Replacements in a minibinder against a MarR family regulator

The target is a MarR family DNA-binding transcriptional regulator from Rhodospirillales.

Target sequence: MARAPLKSPVPLVDGQQDPLALDHFVPYRVSVLSNIISRSVAQLYASQFELTIPEWRVMVVLGQEEAIGETMCANSVAMRTAMDKVQVSRAVSRMLQAGLIDRAIDRDDRRRSVLRLTEKGHQVYAEIVPAALKYEAELLATLSDEQRDSLNNLISVLTTAARDLESAVLGRRARAVVRDEE

Starting binder sequence: SPMKKFFDAAIAAFEKENPPEKAEKFKENAKLYQNAGYLHNFVLEVKYMSGSEKVYNFVKEQLEKLLAQ

Computed backbone of the complex, before any changes:
Amino acid sequence: MARAPLKSPVPLVDGQQDPLALDHFVPYRVSVLSNIISRSVAQLYASQFELTIPEWRVMVVLGQEEAIGETMCANSVAMRTAMDKVQVSRAVSRMLQAGLIDRAIDRDDRRRSVLRLTEKGHQVYAEIVPAALKYEAELLATLSDEQRDSLNNLISVLTTAARDLESAVLGRRARAVVRDEE
Amino acid sequence: SPMKKFFDAAIAAFEKENPPEKAEKFKENAKLYQNAGYLHNFVLEVKYMSGSEKVYNFVKEQLEKLLAQ
């Protein structure tokens, strides 16, 4: 009998495990959901404003920080978005060339520069954000307020857990390199 | 509700300083921010849509009052 998909009424035999059933593997499922959402949101800005997904993510983070009266350097953008530093650097460079962001010297540390949206950048941001909020409302439309709160909490808990695991892996690799040099 | 009063006051202030077409778009956008609960982003939107420091400062003060409750 052929192995049934996870939604089948045929259960796995006791003592047997499917080592990696993608329909149950949380990291894969989150990645798929993220890809679908990112592509859907990109339709709101890619052709009209010629923005890539990385550039939009940089724009969102800078707009959010400015809204709460904060500034942000490029390294903090990479940390905040969990994006590859090369992707952030490339996006920042293109946005600087396009006049969407500019650099300023950090008031609190003159050896550091910060990024902010320009007037042109804010105009683009202000046109995209309402459409993105409409998409979010439609995405969440079938969820109750309690389900939305639970979803937000679970995302926060998992983000923290994933970052802690990443830090532990990087710490083990750094210690291994030091030992090899001895 | 205090949240509704905040948005109503912001819309009224914007309408006094801006043409009707622009005010209608702002009002539609304000509903999206209200439903999402993105209050600080909304104040930033006011700053860059209104072209009026008076409107921006008023809305910013209203947000500070709302958050102090």

All structures and binding outcomes here are computed predictions, not assay measurements.

Trial 1. Y33->L/Y48->W. Binder Y33, in helix 2, packs on target V129 and L133; Y48, in helix 3, hydrogen-bonds to target E66 and H122 and rests against the latter. Predicted binding moves downward from the starting design, which remains the running best. No reliable pose emerges. Losing the ring at 33 or the hydroxyl at 48 could be responsible.

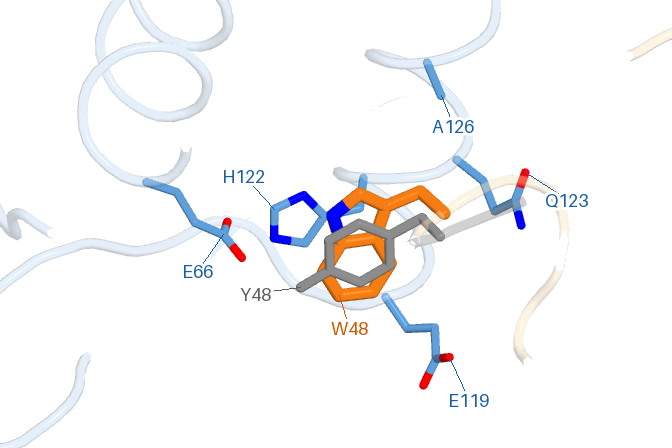
Y48->W near target E66 and H122, with the old side chain gray, the new one orange and target residues blue. Dashes in these pictures mark polar contacts in a single prediction; only those that persist from model to model count as bonds in the text.

Trial 2. N29->D/H40->P. Binder N29, in helix 2, touches target P130; H40, in helix 3, lies against target A67 and I68. The predicted outcome against the running best is a wash. D29 keeps its contact, P40 keeps only A67, and binder M49 reaches target A126. Neither original side chain seems essential.

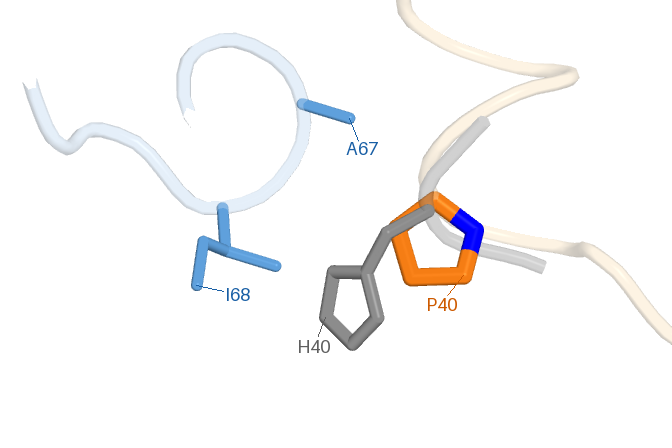
H40->P beside target A67 and I68.

Trial 3. A36->G/L44->K. Binder A36, in helix 2, grazes target L133 and E136; L44, in helix 3, packs on target E66, A67 and H122. Estimated affinity is close to that of the running best. G36 makes no lasting contact, while K44 hydrogen-bonds to the target's G63 backbone and leans on Y125. These new contacts may offset lost packing, including that of binder H40 on target I68 and binder E45 on target A126.

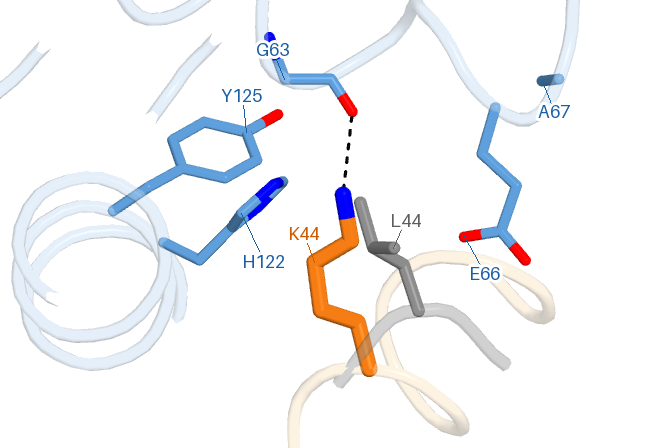
L44->K among target G63, E66, A67, H122 and Y125.

Trial 4. N29->T/Y48->R. Binder N29 meets target P130, and Y48 engages target E66 and H122. The model indicates impaired binding and gives no dependable pose. Y48 is shared with trial 1, which suggests that neither a larger ring nor a flexible cation can stand in for it, though neither replacement is tested alone.

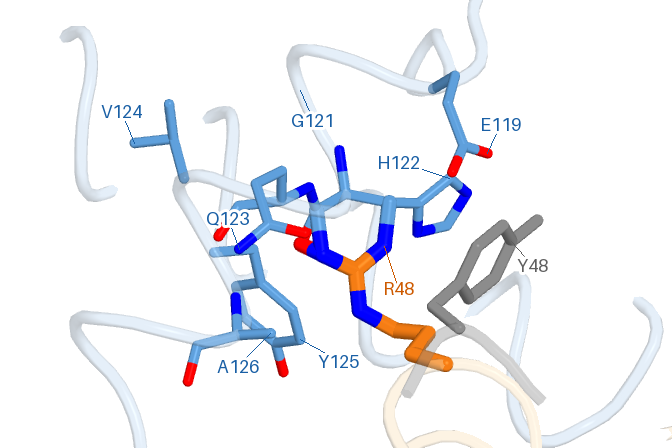
Y48->R near target E119, H122 and Q123.

Trial 5. Y33->F/E45->R. Binder Y33 covers target V129 and L133; E45, in helix 3, touches target A126. The variant shows reduced predicted binding, and its placement is uncertain. The cause could be either the missing hydroxyl or a long cation facing a largely nonpolar patch.

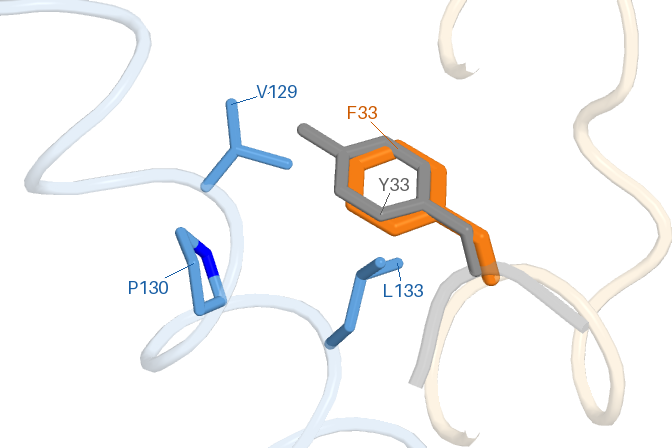
Y33->F beside target V129, P130 and L133.

Trial 6. L32->A/N41->Q. Binder L32, in helix 2, spans target P130, L133 and K134; N41, in helix 3, hydrogen-bonds to target Y125. Built from the running best, this variant is predicted to bind neither more nor less strongly. A32 reaches only P130, and Q41 trades the hydrogen bond for packing on target A67 and Y125. Both positions appear forgiving.

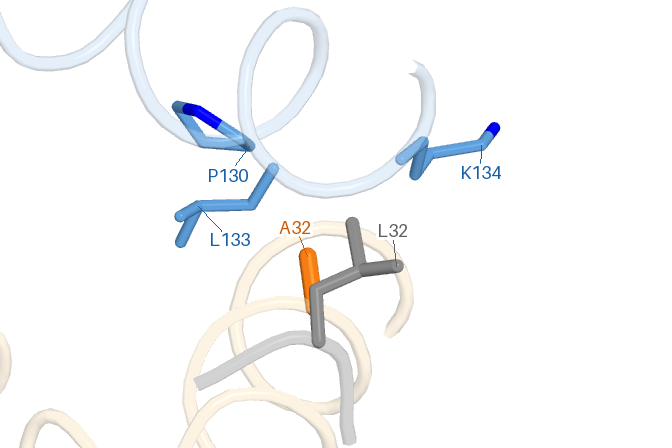
L32->A opposite target P130, L133 and K134.

Trial 7. L32->A/E45->D. Binder L32 lies across target P130, L133 and K134, and E45 meets target A126. Predicted binding shifts in neither direction. A32 again keeps only P130, which binder Y33 now also touches, and D45 stays on A126. The leucine's bulk and the acid's length both seem to matter little.

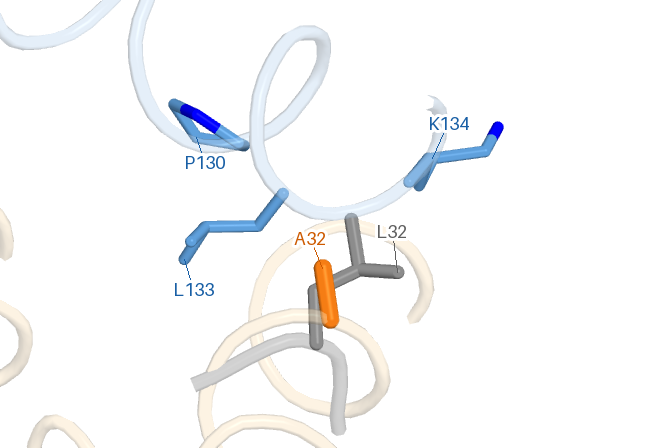
L32->A near target P130, L133 and K134.

Trial 8. N29->D/A36->E. Binder N29 rests on target P130, while A36 just brushes target L133 and E136. Relative to the running best, the computed outcome is a loss, without a trustworthy pose. Since D29 is tolerated in trial 2, E36 is the likelier cause, perhaps crowding L133 or repelling E136.

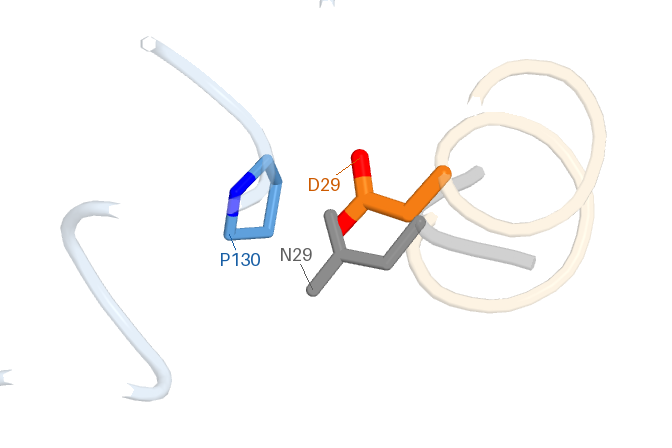
N29->D beside target P130.

Trial 9. L32->I/N41->H. Binder L32 contacts target P130, L133 and K134, and N41 hydrogen-bonds to target Y125. Affinity is estimated to stay near that of the running best. I32 gives up K134, and binder E45 leaves target A126. H41 preserves the hydrogen bond and packs on target Q64, A67 and Y125, so a ring apparently fits here without evident benefit.

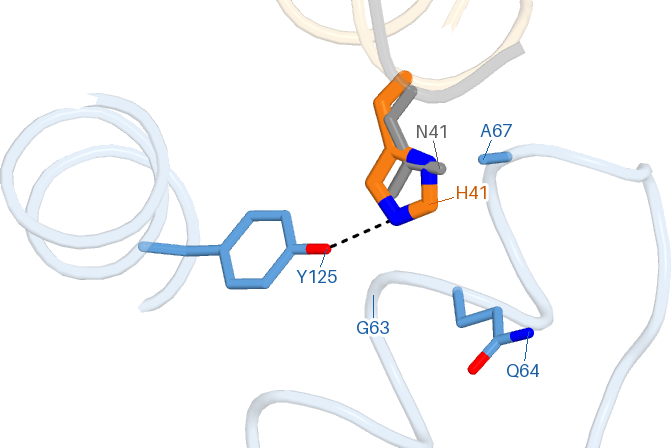
N41->H among target Q64, A67 and Y125.

Trial 10. Y38->R/N41->D. Binder Y38, in the loop between helices 2 and 3, packs on target L133 and hydrogen-bonds to E136; N41 bonds to target Y125. Modelled binding is essentially unaltered. R38 stays on L133 and forms a salt bridge with E136, while D41 keeps the bond to Y125. The ion pair may simply substitute for the hydrogen bond it displaces.

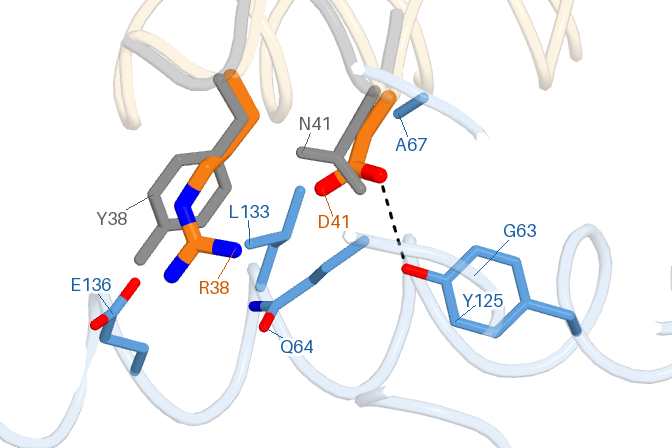
Y38->R/N41->D with target Y125, L133 and E136.

Trial 11. N29->S/Y33->F. Binder N29 touches target P130, and Y33 sits on target V129 and L133. The variant shows unchanged predicted binding, and both new residues retain those contacts. The hydroxyl at 33 thus looks dispensable, which points to E45->R as the likelier problem in trial 5.

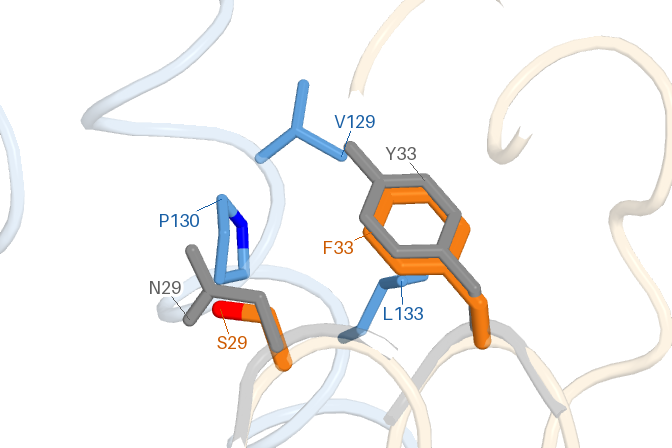
Y33->F against target V129, P130 and L133.

Trial 12. N35->Q/E45->Y. Binder N35, in helix 2, has no stable target contact; E45 touches target A126. This variant is predicted to be by far the stronger binder, and it becomes the running best, with both replacements carried forward. Y45 packs on target A126 and P130, binder M49 joins it on A126, and Q35 only skims target A137 and R148. An aromatic ring plausibly suits this nonpolar patch better than a charged group does, although Q35 may also contribute.

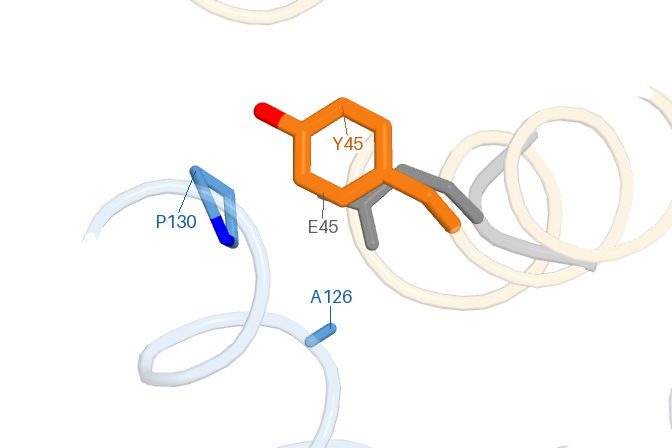
E45->Y beside target A126 and P130.

Trial 13. Y38->L/L44->M. In the running best, binder Y38 packs on target L133, and L44 on target G63, A67, H122 and Y125. Predicted binding holds level, so neither replacement is kept. L38 still meets L133, while M44 retains only A67. Position 38 seems to need no ring, and the wider packing of L44 appears to add little.

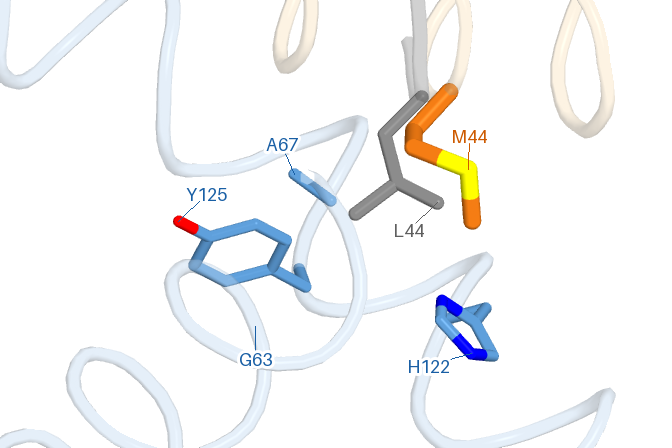
L44->M near target G63, A67, H122 and Y125.

Trial 14. N18->L/E61->S. Binder N18, in a loop, and E61, in helix 4, make no persistent contact with the target. The predicted outcome is a gain, and both replacements enter the running best. Neither new residue engages the target. Binder Y33 picks up target P130, and binder Y48 loses a backbone hydrogen bond to target Q123. These contacts do not explain the gain, which might arise within the binder's own fold.

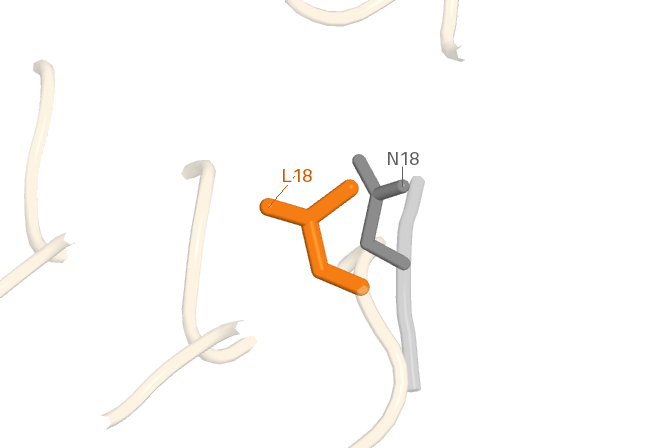
N18->L, with no target residue close enough to draw.

Trial 15. A12->E/Q62->E. Binder A12, in helix 1, and Q62, in helix 4, both lack lasting target contacts. Estimated affinity is similar to that of the running best, which stands. Neither glutamate engages the target, so the added charge is probably too remote to matter.

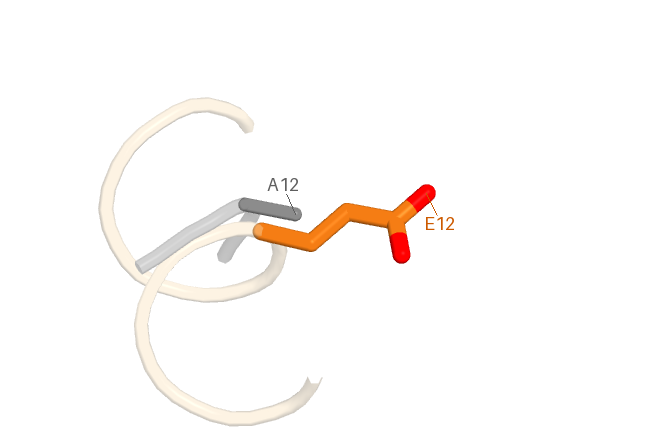
A12->E, with no target residue within drawing range.

Trial 16. H40->P/L44->M. Binder H40 packs on target A67 and I68, and L44 now on A67 alone. The model indicates about the same binding, and the replacements are not kept. P40 and M44 preserve those contacts, while binder Y33 slips off target P130. Modest nonpolar packing seems sufficient at this end of the site.

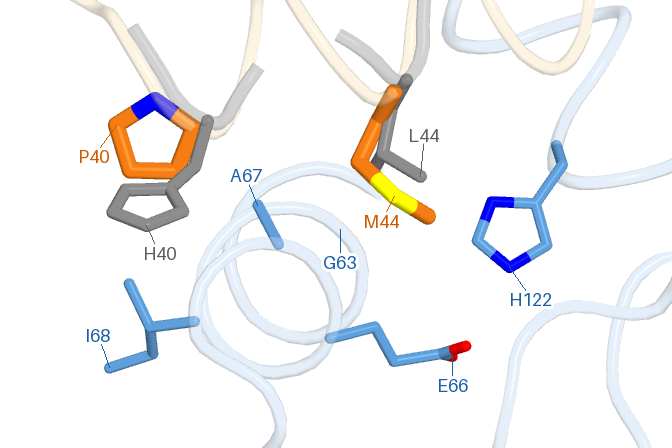
H40->P/L44->M near target E66, A67 and I68.

The overall best is the trial 14 design, carrying N18->L/N35->Q/E45->Y/E61->S. It is predicted to bind far better than the starting design, with a confidently modelled interface.

Final binder sequence: SPMKKFFDAAIAAFEKELPPEKAEKFKENAKLYQQAGYLHNFVLYVKYMSGSEKVYNFVKSQLEKLLAQ

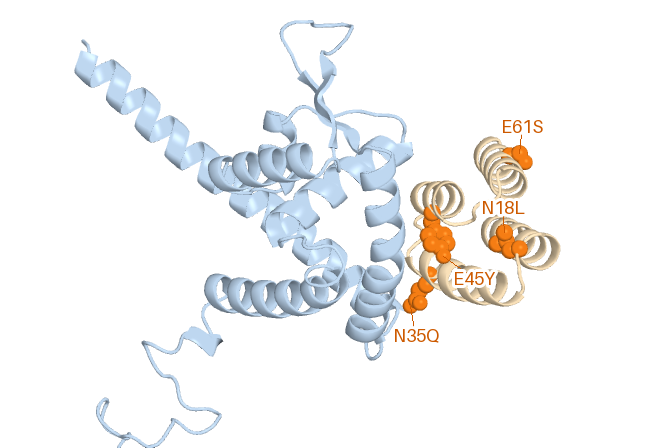
The final complex, with the target pale blue, the binder pale orange and side chains that differ from the start as orange spheres.

The predictions favor covering the target's nonpolar helical face at A126, V129, P130 and L133. On the binder, that means tyrosine at 45 over A126 and P130, supported by M49, and an aromatic residue at 33, either tyrosine or phenylalanine. They also favor keeping binder Y48 against target H122. Q35, L18 and S61 accompany the predicted gains, but their individual roles are unresolved.

The surrounding binder positions allow more choice. Position 29 accepts N, D or S; 32 accepts L, I or A; and 38 accepts Y, R or L, each able to lie on target L133. Near target A67 and Y125, position 40 takes H or P, 41 takes N, Q, H or D, and 44 takes L, M or K.

The predictions argue for keeping binder position 36 small and against glutamate there, arginine at 45, and tryptophan or arginine at 48. Leucine at 33 and threonine at 29 appear only alongside Y48 replacements and remain doubtful. Each of these cautions is an inference from paired replacements.